Scientist: Which surface of the target does this minibinder cover?

Colleague: Mainly a patch of β-strands, plus nearby loops and a short helix, on a PEPxxWA-CTERM sorting domain-containing protein from an uncultured Sphingomonas. Every structure and binding effect here is a computed estimate, presumably reasonable but never measured.

Scientist: The target sequence is MKKFLLAAILATCGIADANAAPLIWTLHDVRFVDGGTAEGWLSFDSDAGKIGDFAITVSAGTNAAFTAATYSSSNTNSVIFDNSTLGIDHPGKLYLFRMKDSNRQFRIAAAGLPSASGGSIDLIGTAFTGECFACYPWRGFSNLGSITSAAVPEPATWAMMILGFGMVGAAARRRRQHVGVSFS

The starting binder is MKINGYYLLVGRVFDEDSDPDDPEYELYIFDEDGRQLFMEDADTSDIEEAREEVKEAYEEEIAQ

A model of the two together, with the target as the first chain:
């Protein structure tokens, strides 16, 4: 109930949360047959089925065709295919990251759909997964790895923690004015 | 769809300006080894029309 405070908090929270940001998923233990690795993150809005920002860095290995590079939302288009349409026996998706200015592509297939609850999803291997330049030359994965995301604390939880500390200080010196929220 | 050992696919494309109500598609043709043999932007935001476009591309570029 804490209702007068909730009203002030709600107004503040409503303004601050316009950013409906998707969860951040991080790559773990993704390695290519040539000794290179793939590391980084991608954001995913599970309600819209949409890839947002991402930054995935691949390292050089013994295959000289594959230099170190970063796939980011500014230099890369992302494309989504249903695994079932590619003959992959999992219901998840194939994610293809294609650099805008070259044929270089990084392709991963997930064994499930990223959810709003986070968690861990194994990556799976097929003829379609790996890194390539429109698939010649090609380097496959020696270890598929996974993507993971932790649950994000609710904004209200952060606000309550901050307001708790701020209200103690504000009450001591600022009691004179209730400028909407306690301005924490 | 699969024809004669090729996968004719429509992929949903995302970038920072993507709108769920105005989808963008790319047309892909892959072989069974995952090699990309064809790629082009679809001329339409209608998935069924995009599927017809990739079939036309197959007939023109691969089936020749």
């Amino acid at each position: 109930m804490k209702k007068f405070l909730l009203a002030a908090i709600l107004a503040t929270c409503g303004i601050a949360d316009a950013n409906a940001a998707p969860l951040i998923w991080t790559l773990h233990d993704v390695r290519f047959v040539d000794g290179g690795t793939a590391e980084g993150w991608l954001s995913f809005d599970s309600d819209a089925g949409k890839i947002g920002d991402f930054a995935i860095t691949v390292s050089a290995g013994t295959n000289a065709a594959f230099t170190a590079a970063t796939y980011s939302s500014s230099n890369t288009n992302s494309v989504i295919f249903d695994n079932s349409t590619l003959g992959i026996d999992h219901p998840g998706k194939l994610y293809l990251f294609r650099m805008k200015d070259s044929n270089r592509q990084f392709r991963i297939a997930a064994a499930g759909l990223p959810s709003a609850s986070g968690g861990s999803i194994d990556l799976i291997g097929t003829a379609f997964t790996g890194e390539c330049f429109a698939c010649y030359p090609w380097r496959g994965f020696s270890n598929l790895g996974s993507i993971t995301s932790a649950a994000v604390p609710e904004p209200a939880t952060w606000a309550m923690m901050i307001l708790g500390f701020g209200m103690v200080g504000a009450a001591a010196r600022r009691r004179r004015q209730h400028v909407g929220v306690s301005f924490s | 769809m699969k024809i004669n050992g090729y996968y004719l696919l429509v992929g949903r494309v995302f970038d920072e300006d993507s709108d769920p109500d105005d989808p963008e598609y790319e047309l892909y043709i892959f072989d069974e080894d995952g090699r990309q043999l064809f790629m082009e932007d679809a001329d339409t935001s209608d998935i069924e029309e995009a599927r017809e476009e990739v079939k036309e591309a197959y007939e023109e570029e691969i089936a020749q």

How do they meet?

Colleague: The binder's second strand pairs with the target's backbone at I80, and the following loop does so at S78. Binder Y7, L9, Y28 and F30 cover a hydrophobic patch formed by target V79, F81, L86 and F128. Binder E26 makes a salt bridge with target R98.

Scientist: Round one mutates the binder with Y7W, L9Y and G34S. What happens?

Colleague: The modelled interaction gets much weaker. W7 trades target L86 and F128 for G87, Y9 exchanges T85 for F128, and binder F30 loses target R107. The loop's S34 adds hydrogen bonds, but the larger rings may fit the patch poorly.

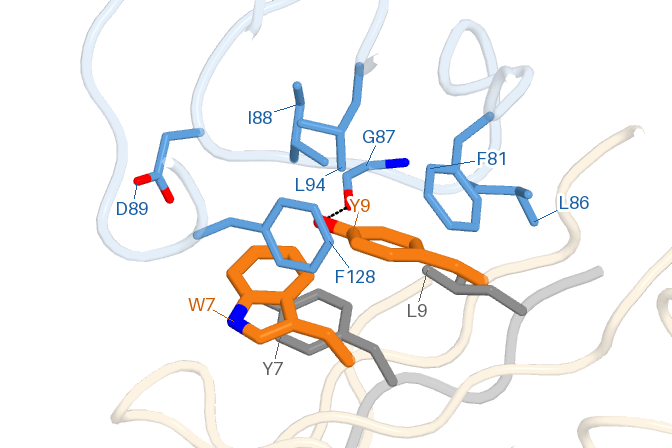
L9Y and Y7W near target F81, L86, G87 and F128, with old side chains gray, new ones orange and target residues blue. Here and below, any dashes link polar atoms that lie close in one sampled model; the description keeps to bonds found in a majority of the models.

Scientist: And L9M with V10I, on the second strand?

Colleague: That outperforms the start in silico and becomes the working design. M9 keeps target F81 but loses T85 and L86, while I10 only grazes I80 and F81. These contacts don't explain the gain.

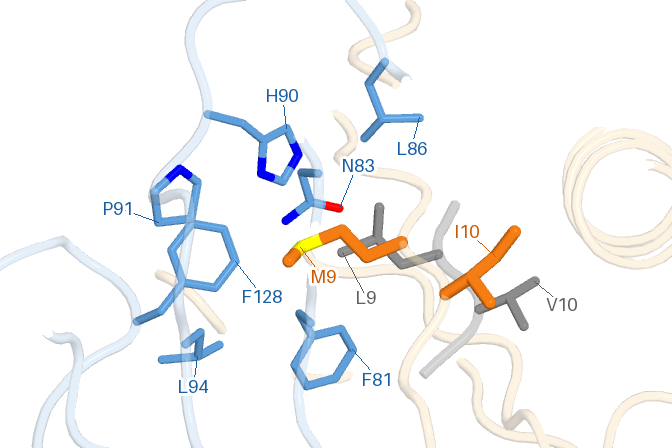
L9M and V10I near target F81, L86 and F128.

Scientist: What about I10V, D17E and P20D?

Colleague: It underperforms in silico. V10 loses a faint touch on target I80, and loop positions 17 and 20 make no lasting contact before or after, so the cause is unclear.

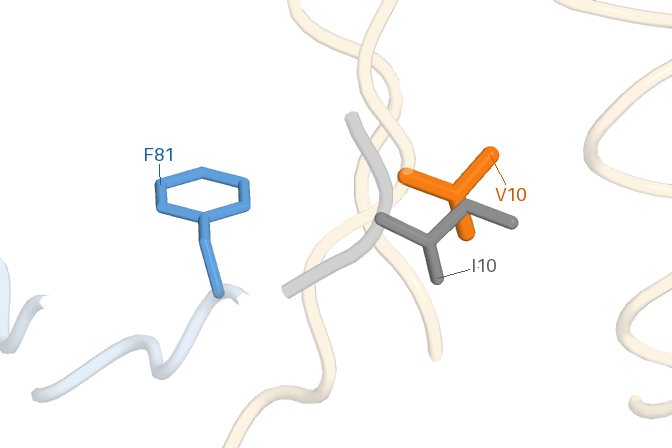
I10V beside target F81.

Scientist: Next come G11W, S18Y and D33G.

Colleague: The modelled interaction weakens sharply, and the binder can't be placed reliably. All three originals only brushed the target, but G11 lies against target V79 to F81, where tryptophan may lack room.

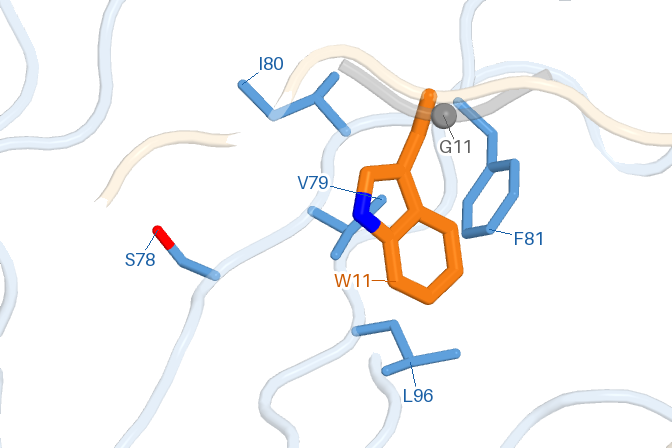
G11W overlaid on the earlier design's pose, near target V79, I80 and F81.

Scientist: How do the loop mutations F14D and Q36K fare?

Colleague: They underperform in silico. D14 keeps the hydrogen bonds to target S78 and adds one to I51, but K36 gives up those to Q105 and A134. Losing those bonds, or the ring at 14, may outweigh the additions.

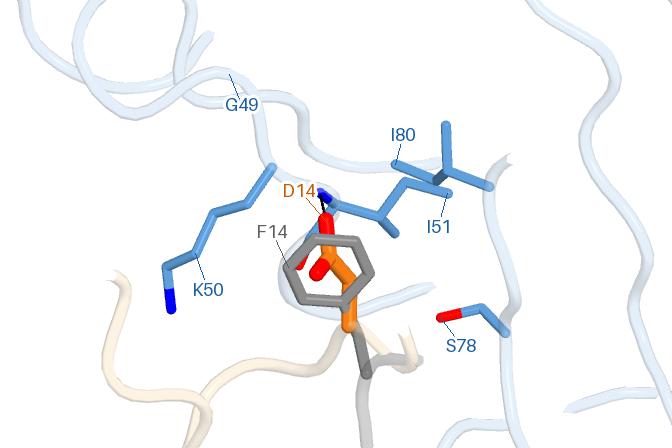
F14D among target K50, I51, S78 and I80.

Scientist: Y7N together with S18Q?

Colleague: The modelled interaction gets weaker. N7 still meets target F128, though a small amide probably covers it less well than a ring. Q18, in the loop, loses a marginal contact with target K50.

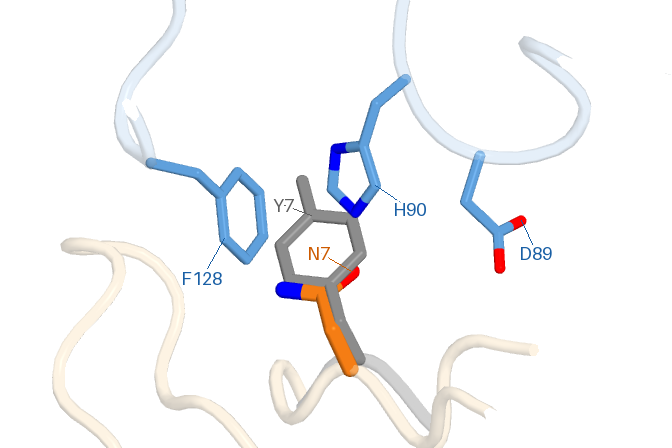
Y7N near target D89, H90 and F128.

Scientist: Suppose the mutations are Y7F, R12Q and Y28R.

Colleague: That badly underperforms in silico, with no dependable pose. Y28, on the third strand, had rested on target F81, and a charge may be unwelcome there. But Y7 touched target F128 and R12 paired with I80, so the blame is uncertain.

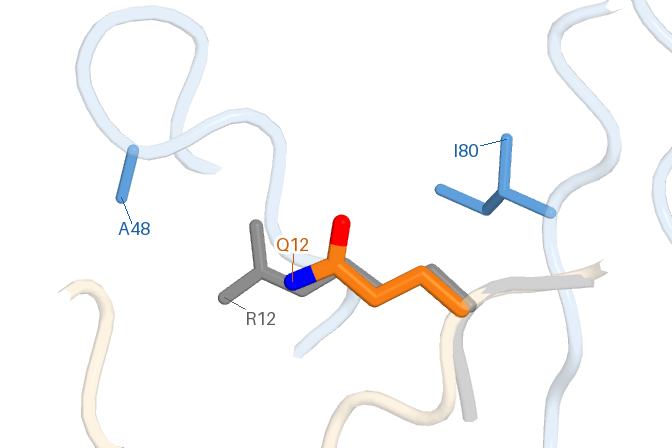
R12Q overlaid on the earlier design's pose, near target A48 and I80.

Scientist: What do F30M, D33E and G34R do?

Colleague: They weaken the modelled interaction. On the third strand, M30 swaps target F81 for R107, and E33 loses a light touch on A127. R34 reaches target A127, F128, C135 and W138 but drops the backbone hydrogen bond to R107. New contacts apparently don't make up for those lost.

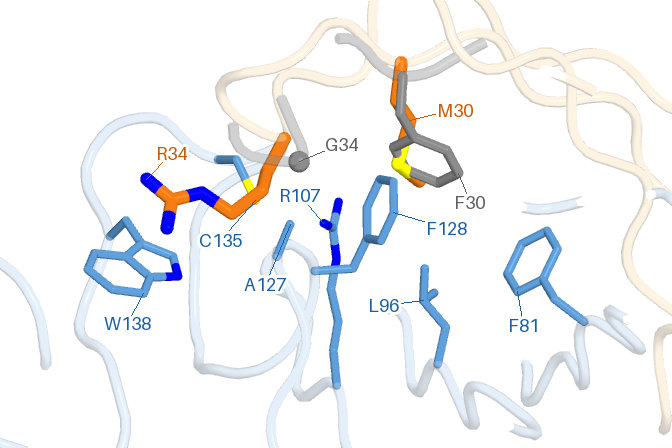
G34R and F30M near target F81, R107, F128 and W138.

Scientist: And R12W, E16K and F30L?

Colleague: In silico, this underperforms by a wide margin. W12 keeps the backbone pairing with target I80, and loop position 16 stays clear of the target. L30 holds target F128 but loses F81, suggesting that phenylalanine bridges the two better, though that alone may not explain so large a drop.

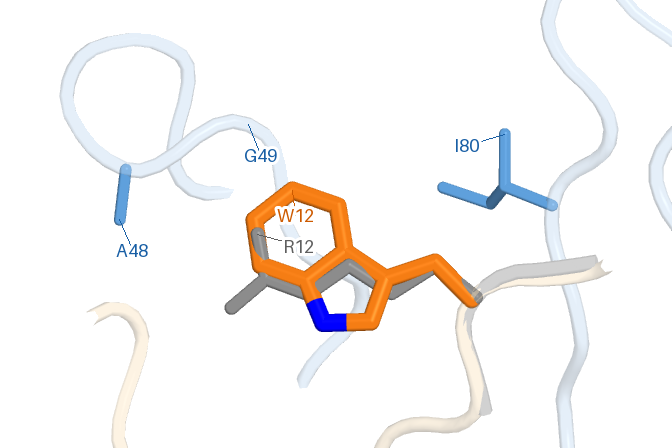
R12W beside target A48, G49 and I80.

Scientist: How about L8Y, V13R and E26W?

Colleague: The modelled interaction is far weaker, and the pose is unreliable. Strand residue L8 had no steady contact, but V13 lay on target V79 and E26 paired with R98. Removing that acid while adding an arginine plausibly clashes with R98's positive charge.

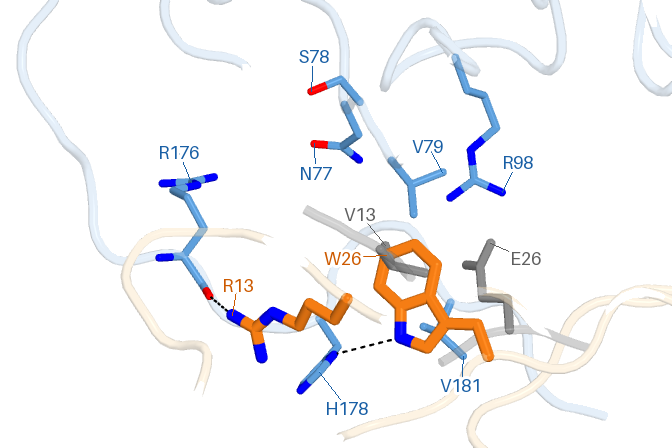
E26W and V13R near target N77, V79 and R98.

Scientist: Then M9S, E26V and G34E?

Colleague: It heavily underperforms in silico, again without a trustworthy placement. Serine offers target F81 little hydrophobic surface, valine cannot form the salt bridge to R98, and glutamate might distort the loop that bonds to R107. Any could contribute.

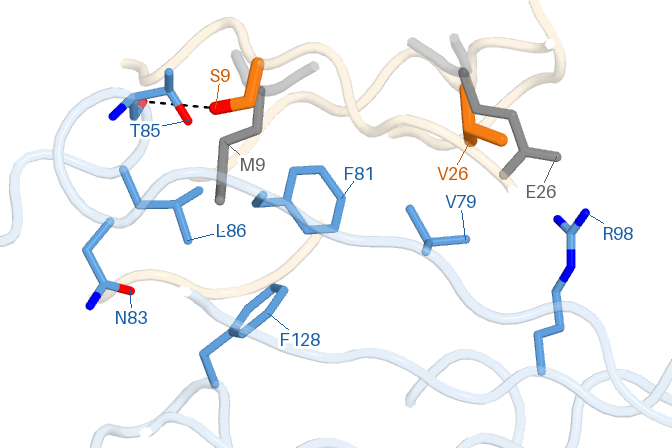
M9S and E26V overlaid on the earlier design's pose, near target F81, L86 and R98.

Scientist: What comes of G11S, D15N and E61F?

Colleague: The modelled interaction gets stronger, making this the working design. Where glycine barely reached, S11 nestles against target V79 and F81 and hydrogen-bonds to the I80 backbone, although binder R12 loses its own bond there. In the loop, N15 turns a glancing contact with target N77 into a hydrogen bond, and binder Y7 gains one to target L86. Position 61, on the helix, stays out of contact. The new bonds probably help, but no mutation is isolated.

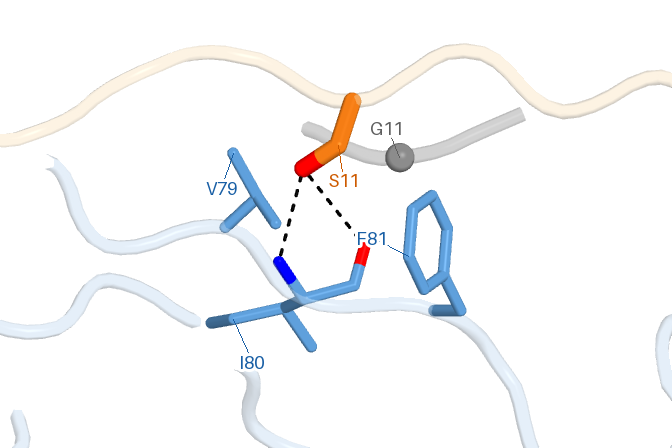
G11S against target V79, I80 and F81.

Scientist: From there, Y7H, I10V and D33N?

Colleague: That underperforms in silico. H7 shifts its hydrogen bond from target L86 to T85 and no longer reaches F128, perhaps because it is shorter. Positions 10 and 33 remain peripheral.

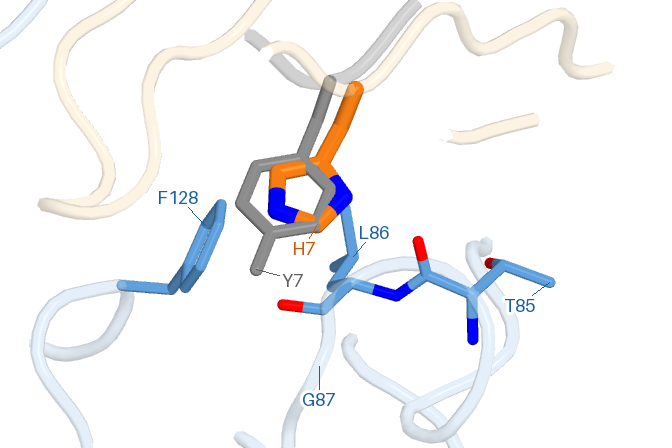
Y7H near target T85, L86 and F128.

Scientist: And M9Y with F14L?

Colleague: The modelled interaction becomes much weaker, with no convincing pose. M9 had fitted among target F81, T85 and L86, where a rigid ring may be too bulky. F14 had lain on target K50 and bonded to S78, so that change could matter too.

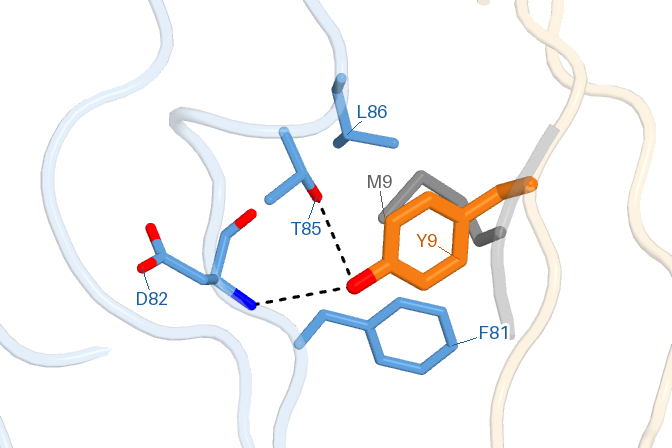
M9Y near target F81, T85 and L86.

Scientist: What about Y7R, Y28H and D33E?

Colleague: The variant greatly underperforms in silico, and its position is uncertain. Y7 had covered target T85, L86 and F128, and Y28 covered V79, F81 and L96. More polar replacements probably suit that greasy surface poorly. D33 had hardly met the target.

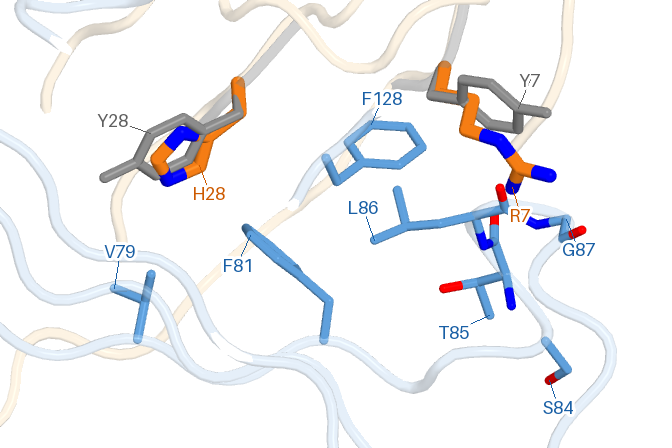
Y7R and Y28H overlaid on the earlier design's pose, near target V79, F81, L86 and F128.

Scientist: How do I10V, R12F and R51H turn out?

Colleague: They outperform the working design in silico and replace it. R12 had sat near target K50, positive beside positive, whereas F12 packs against that lysine. Binder F14 also gains target D53. V10 still just skims target F81 and position 51, on the helix, touches nothing steadily, so relieved repulsion is a plausible cause.

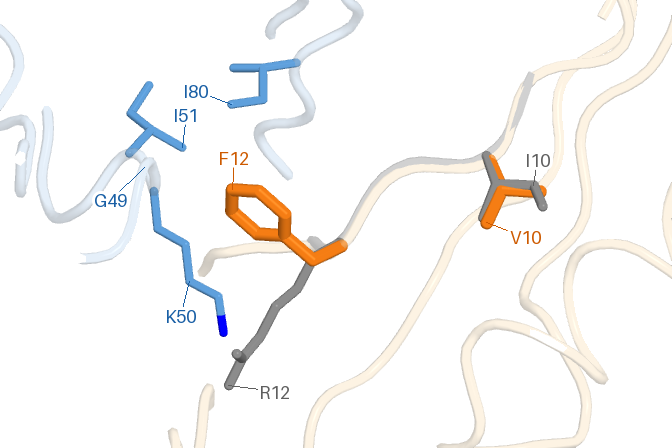
R12F and I10V near target K50 and I80, with the old binder overlaid on the new pose.

Scientist: Which design is best overall?

Colleague: That one, which far outperforms the start in silico and has a confidently predicted interface. It carries L9M, G11S, R12F, D15N, R51H and E61F, with position 10 back to valine.

Its sequence is MKINGYYLMVSFVFNEDSDPDDPEYELYIFDEDGRQLFMEDADTSDIEEAHEEVKEAYEEFIAQ

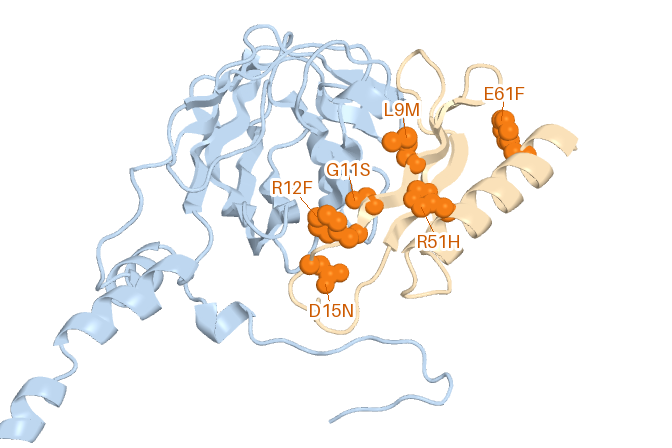
The final complex, with the target pale blue, the binder pale orange and side chains that differ from the start as orange spheres.

Scientist: So what does this target want from a binder?

Colleague: The predictions favor aromatic Y7, Y28 and F30, plus flexible, hydrophobic M9, over the patch around target F81, L86 and F128. They favor a small hydrogen-bonding residue at 11 beside target I80, phenylalanine at 12 against K50, F14 in the loop pairing with S78, and N15 bonding to N77. Binder E26 complements target R98, while G34 and Q36 bond to R107 and Q105.

Since the mutations come in groups, the cautions are inferences: avoid bulky rings at 9 and 11, charged or small polar groups on the hydrophobic patch, positive charge beside target K50, and loss of the acid facing R98.